How can a small protein grip a surface where charged groups sit right beside nonpolar ones? This site, on a putative PadR-like family transcriptional regulator from Methanocella paludicola, mixes arginines and aspartates with aromatic rings, a proline and a glycine. A binder has to cover the nonpolar parts without burying charges that lack partners.

The target sequence is: MDAILERFETEVRRGVMQVTIMCLLDQESYGYDIIRNLKEVGIEVDDGTLYPILRRLEDDQLLVSRWEMKGPRPRKYYVITEYGRDVREKMLTSLASMNTALETMKSRIRRKD

The starting design, a 63-residue minibinder, is: GEELLKKIYQEAHDAYADKYEEQWKEKGLEPGEGKIEDDENYEPYDEFVQKYVDEELEKLANQ

Predicted complex (target, then binder):
Amino acid sequence: MDAILERFETEVRRGVMQVTIMCLLDQESYGYDIIRNLKEVGIEVDDGTLYPILRRLEDDQLLVSRWEMKGPRPRKYYVITEYGRDVREKMLTSLASMNTALETMKSRIRRKD
Amino acid sequence: GEELLKKIYQEAHDAYADKYEEQWKEKGLEPGEGKIEDDENYEPYDEFVQKYVDEELEKLANQ
Repeated sequence: MDAILERFETEVRRGVMQVTIMCLLDQESYGYDIIRNLKEVGIEVDDGTLYPILRRLEDDQLLVSRWEMKGPRPRKYYVITEYGRDVREKMLTSLASMNTALETMKSRIRRKD
Repeated sequence: GEELLKKIYQEAHDAYADKYEEQWKEKGLEPGEGKIEDDENYEPYDEFVQKYVDEELEKLANQ
């Protein structure tokens, strides 16, 4: 991958990843399942990236978590809070506005030629 | 009991997040501003947590 393109995608990816995680966690889920669902929509993430992000989102009160101790292995489940839903909607609106602006500017690329 | 075990799992969970947050910080990056799985010492979460929990339970059994 071109180093310029990789740097651009790195700068954009984190915010989109956070919003996508918040969308996935509209229903309760755990880390492995989150990684699988992110991959299905084209977002590759490893555990060493995911878990720091989940903790930050919980620290910001956008998520809550609980331990499920029943079953073959304990799992920590996350779900979005009501505050998290409000913030998510504003993030999605902001992303939509940015896309609209880009589409407008794309129509202007060839005007000087 | 279950409460002690839950506490040990929470400690393992926090230790994992601390480990990788520090590695991101050493790179001068925020989590997700690059890829970390290429680290030669990378450990998946489940393996790290189980190892941590097994070691803590062994310590308690030896006290």

All structures and binding outcomes here are predictions, with no measurements behind them. Each candidate makes one change to the parent sequence, the best design so far.

The binder's loop residue Glu33 lies against the target's Thr10 and forms a salt bridge with Arg14. Would E33D make it bind any differently? Essentially no, by prediction. Asp33 gives up Thr10 but keeps the bridge, so a shorter acid appears sufficient.

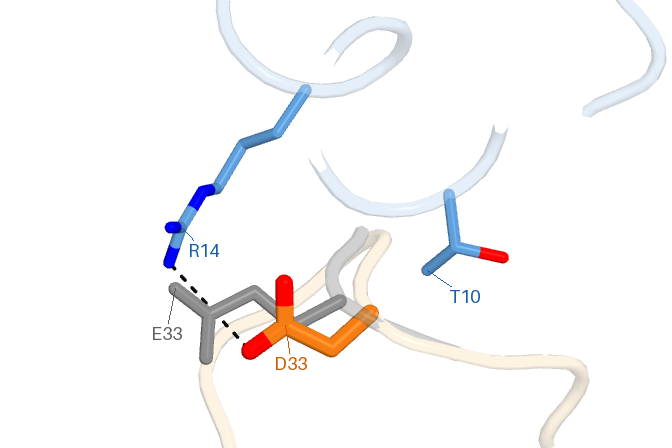
E33D is shown near Thr10 and Arg14, with the old side chain gray, the new one orange and target residues blue. Only one of the repeated predictions is pictured each time, with dashes for its possible hydrogen bonds; the text counts only contacts that most of the models share.

Tyr45, in the binder's second helix, rests on the target's Asp47 and Tyr51, and its backbone hydrogen-bonds to Asp47. How would you describe the impact of Y45W? Negative, the prediction suggests, so the parent sequence stands. Trp45 keeps those contacts, but the binder's Asp46 loses its salt bridge to the target's Arg73. The larger ring may disturb its neighbors.

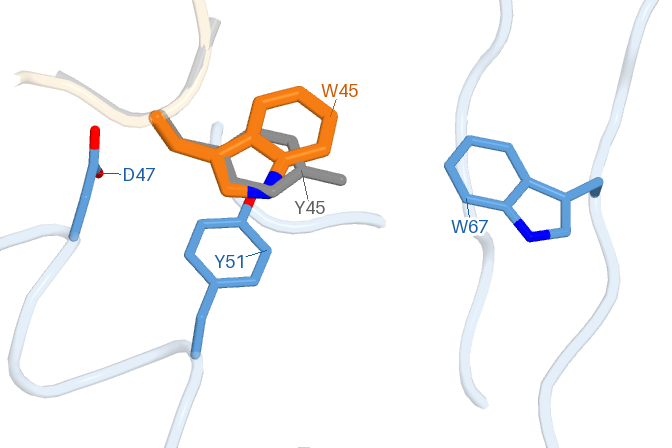
Y45W is shown with the target's Asp47, Tyr51 and Trp67.

The binder's loop residue Glu30 touches the target's Arg14 and pairs with Arg56. Is the E30K candidate a stronger or weaker binder? Neither: it is predicted to be about on par. Lys30 still touches Arg14 but loses the salt bridge, which apparently contributes little.

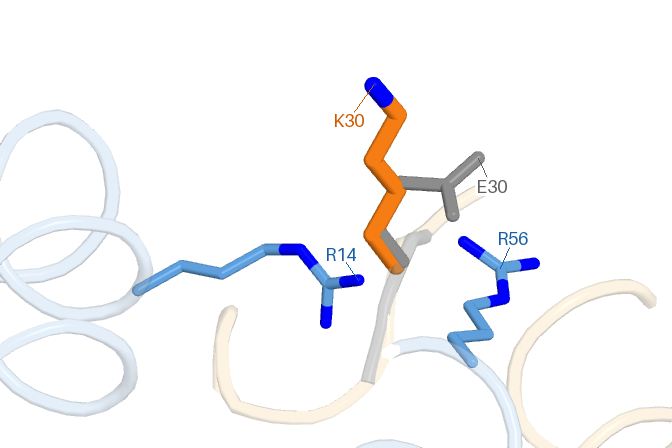
E30K is shown with the target's Arg14 and Arg56.

Does Y45L, which removes the binder's ring from the target's Asp47 and Tyr51, impair binding? No, predicted binding is left intact. Leu45 keeps both partners, suggesting that this position need not be aromatic.

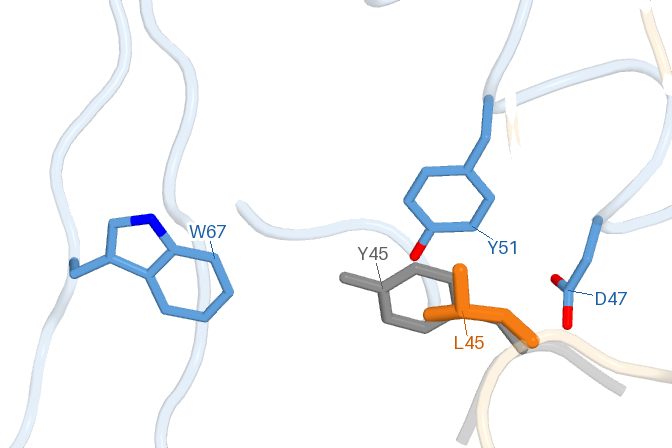
Y45L is shown with the target's Asp47, Tyr51 and Trp67.

Asp14, in the binder's first helix, only grazes the target's Arg55. Would D14W alter binding? No real difference is predicted. Trp14 settles against Arg55 while the binder's Glu21 loses its bridge to that arginine, perhaps an even trade.

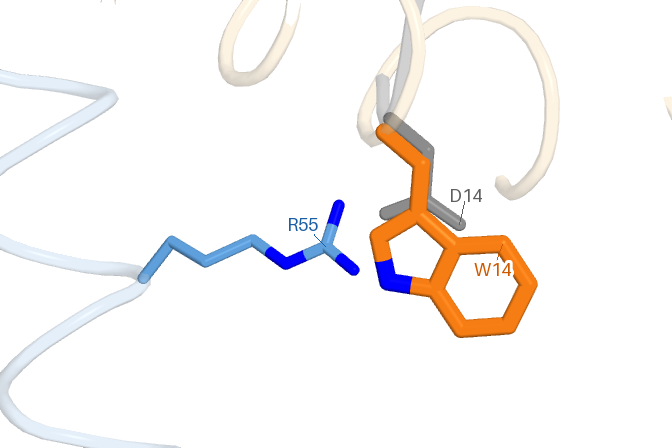
D14W is shown with the target's Arg55.

On the same helix, Tyr16 covers the target's Asp47, Gly48 and Tyr51. What impact would you expect from Y16H? A negligible one, as modelled. His16 misses Gly48 but reaches the other two, which may be enough.

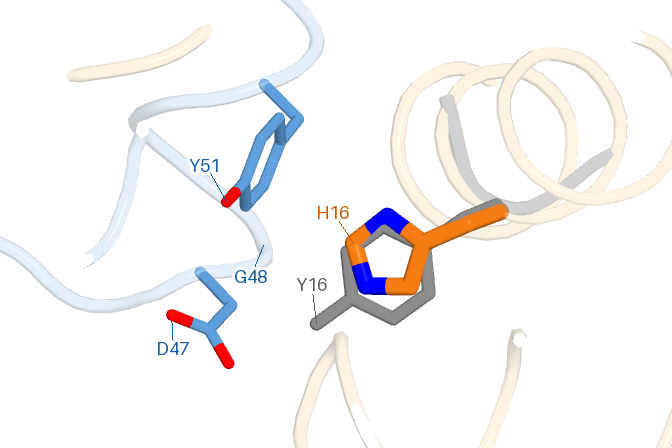
Y16H is shown with the target's Asp47, Gly48 and Tyr51.

Lys6, early in the binder's first helix, leans on the target's Trp67 and Met69. Is the K6M candidate stronger or weaker? Its computed binding is about level with that of the parent sequence. Met6 touches the same pair, so nonpolar contact probably matters more here than charge.

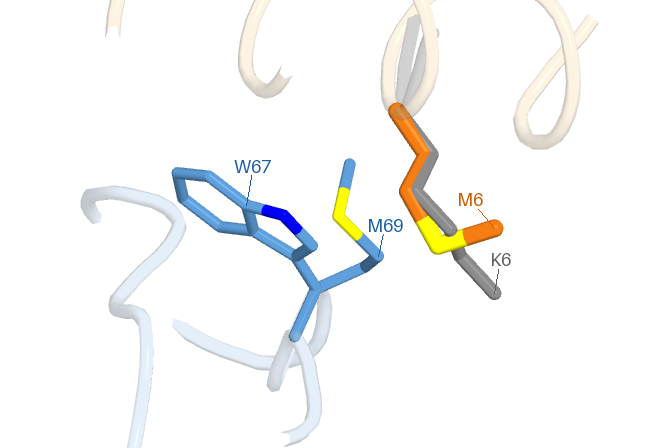
K6M is shown with the target's Trp67 and Met69.

Ala17, further along that helix, contacts only the target's Arg55. Does A17L impair binding? No, it is predicted to stay much the same. Leu17 reaches Tyr51 and Pro52 as well, but the binder's Glu21 loses its bridge to the target's Arg56, possibly offsetting the gain.

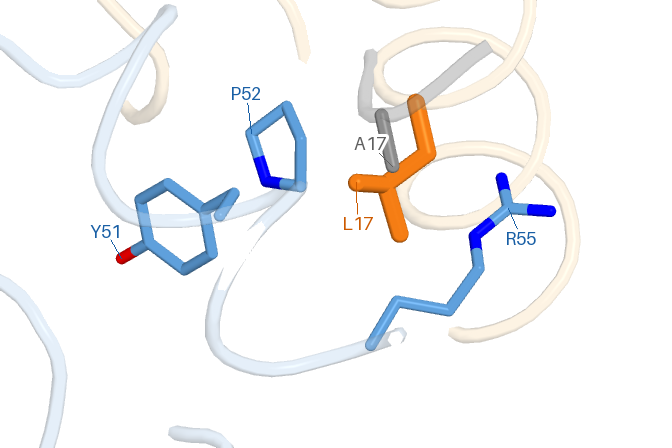
A17L is shown with the target's Tyr51, Pro52 and Arg55.

Tyr20, in the binder's first helix, sits over the target's Gly48. Would Y20M leave the design binding any differently? Yes, it is predicted to bind more strongly, and this candidate becomes the parent sequence. Met20 touches both Gly48 and Pro52. Nearby, the binder's Glu21 and Pro31 gain contacts with the target's Pro52 and Thr49, respectively, although other contacts lapse, including the bridge from Glu21 to Arg55. Because glycine has no side chain, a partner can come close, and flexible methionine may fit that space better than a rigid ring.

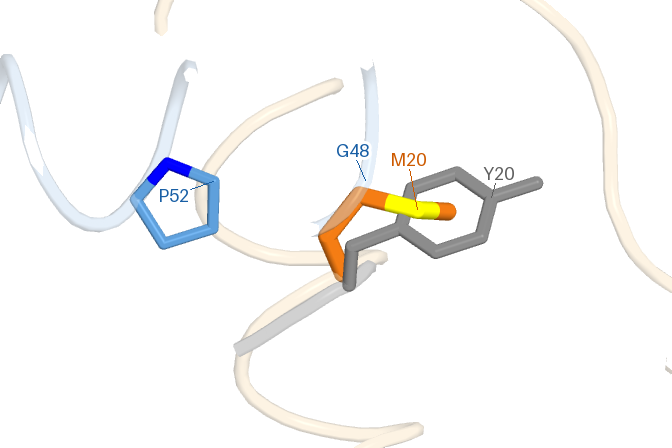
Y20M is shown with the target's Gly48 and Pro52.

Asp18, on the same binder helix, forms a salt bridge with the target's Arg55. How would you describe the effect of D18N? Most likely negligible, going by the prediction. Asn18 hydrogen-bonds to Arg55, and a neutral partner seems to serve about as well.

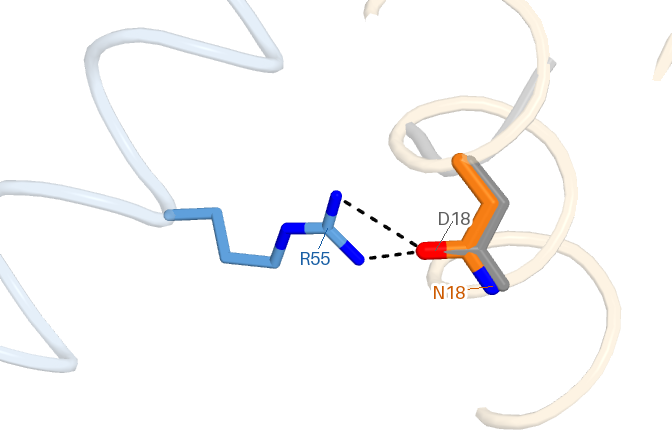
D18N is shown with the target's Arg55.

His13, in the binder's first helix, nestles against the target's Tyr51, Trp67 and Lys76 and hydrogen-bonds to Tyr78. Is the H13N candidate a stronger or weaker binder? Neither, according to the prediction. Asn13 retains only Trp67, and the contacts do not explain why the losses cost so little.

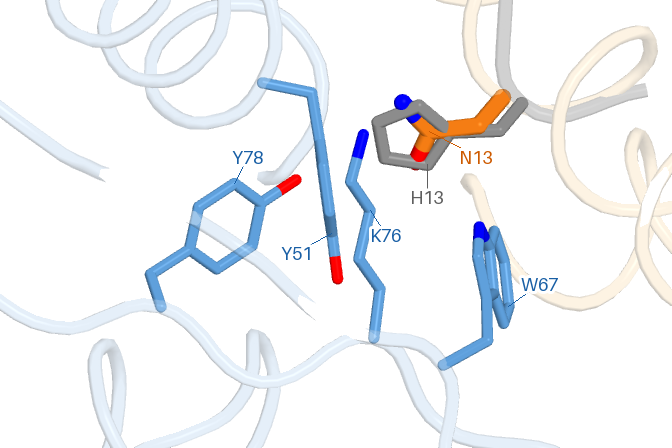
H13N is shown with the target's Tyr51, Trp67, Lys76 and Tyr78.

Asp46, in the binder's second helix, pairs with the target's Arg73. Does D46E impair binding? No, modelled binding holds steady. Glu46 keeps the salt bridge, presumably because the flexible side chains absorb the extra length.

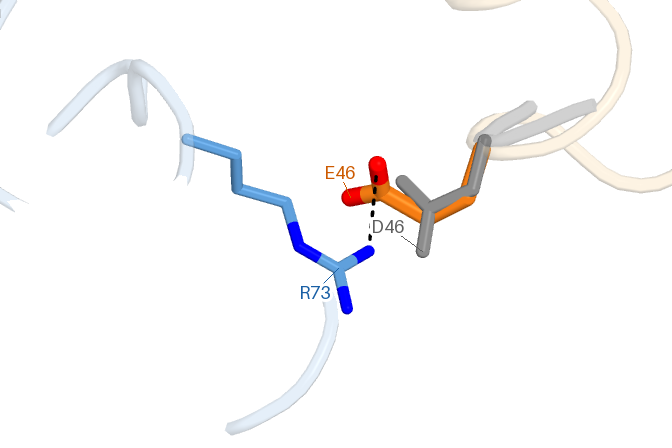
D46E is shown with the target's Arg73.

Would Y45H, which shrinks the binder's ring beside the target's Asp47 and Tyr51, make a difference? Essentially none is predicted. His45 preserves the packing and the backbone hydrogen bond. Together with leucine and tryptophan, this suggests that the position tolerates smaller side chains better than added bulk.

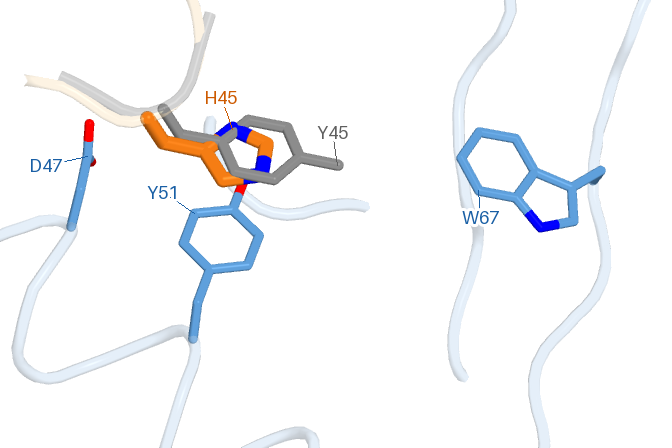
Y45H is shown with the target's Asp47, Tyr51 and Trp67.

The binder's Ala17 still touches only the target's Arg55. How would you describe the impact of A17V? Positive, by prediction, so Val17 joins Met20 in the parent sequence. Valine contacts Tyr51, Pro52 and Arg55, while Met20 lets go of Pro52. The binder also gains a salt bridge from Asp14 to Arg55 and a hydrogen bond from Tyr16 to the backbone of Gly48. Leucine reaches the same target residues without benefit, so the more compact valine may fill the space with less disturbance. However, the leucine candidate carries Tyr20, so size may not be the whole explanation.

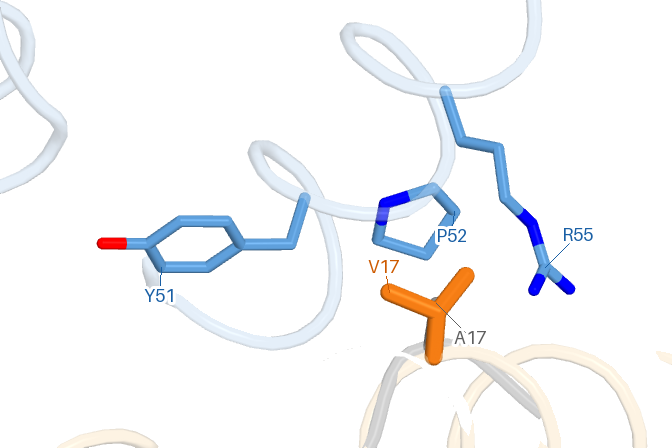
A17V is shown with the target's Tyr51, Pro52 and Arg55.

The binder's Tyr16 now lies on the target's Asp47 and Tyr51 and hydrogen-bonds to the Gly48 backbone. Is the Y16R candidate stronger or weaker? It is expected to bind about as well as the parent sequence. Arg16 makes no lasting contact with the target, but the binder's Met20 picks up Asp47 and Tyr51, which may compensate.

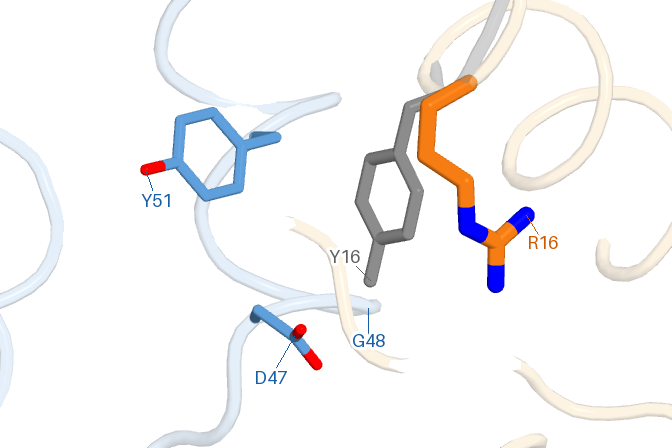
Y16R is shown with the target's Asp47, Gly48 and Tyr51.

The binder's His13 meets the target's Tyr51, Trp67, Lys76 and Tyr78. Does H13Y impair binding? No, predicted binding is about the same. Tyr13 keeps those contacts and adds packing against Arg55 and Tyr78. As with asparagine, the extent of contact here seems to matter little.

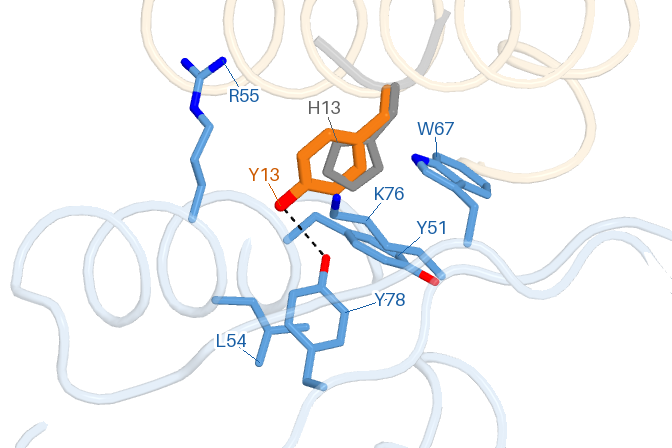
H13Y is shown with the target's Tyr51, Leu54, Arg55, Trp67, Lys76 and Tyr78.

Tyr9, in the binder's first helix, rests against the target's Trp67 and Pro74. Would Y9F alter binding? Not appreciably, as computed. Phe9 keeps both contacts, so the hydroxyl appears dispensable.

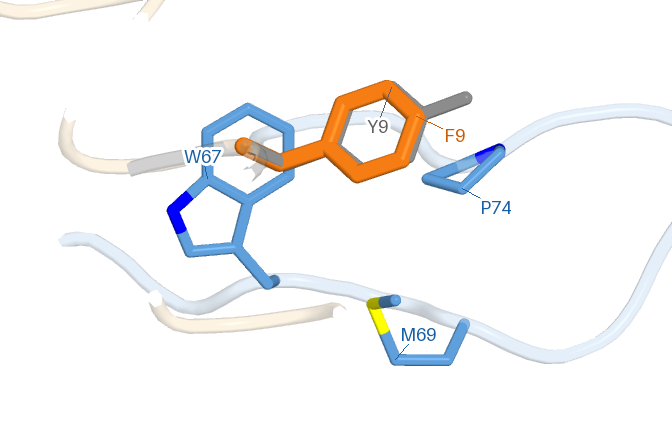
Y9F is shown with the target's Trp67, Met69 and Pro74.

The best design overall carries Y20M and A17V. Its interface is confidently modelled, and it is predicted to bind more strongly than the starting design.

Its sequence is: GEELLKKIYQEAHDAYVDKMEEQWKEKGLEPGEGKIEDDENYEPYDEFVQKYVDEELEKLANQ

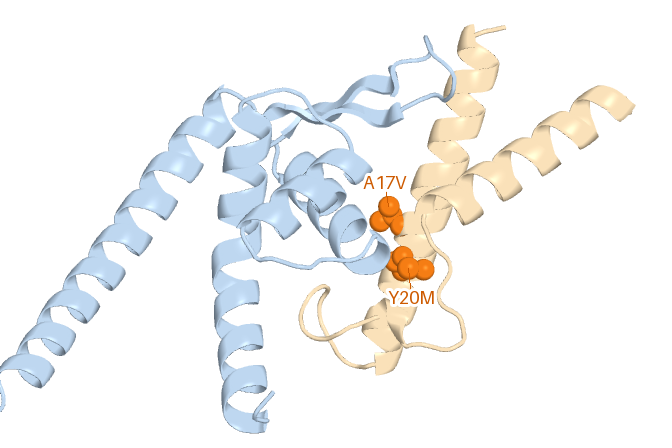
The final complex is shown with the target pale blue, the binder pale orange and the side chains from A17V and Y20M as orange spheres.

What does this target want from a binder? The predictions favor a first helix that presents moderately sized nonpolar side chains to the target's Gly48, Tyr51, Pro52 and Arg55: compact valine at binder position 17 and flexible methionine at 20. Along the same helix, lysine or methionine at 6 and an aromatic ring at 9 cover the patch around the target's Trp67. Positions 13 and 16 also line the interface but accept quite different residues.

Around this center, binder acids meet the target's arginines with some latitude. Either acid serves at 33 or 46, asparagine serves at 18, and even lysine is tolerated at 30, though each change is tried only on its own. At binder position 45, the predictions favor tyrosine, leucine or histidine and argue against tryptophan. They also offer no reward for simply adding contacts through larger side chains at 13 or 14.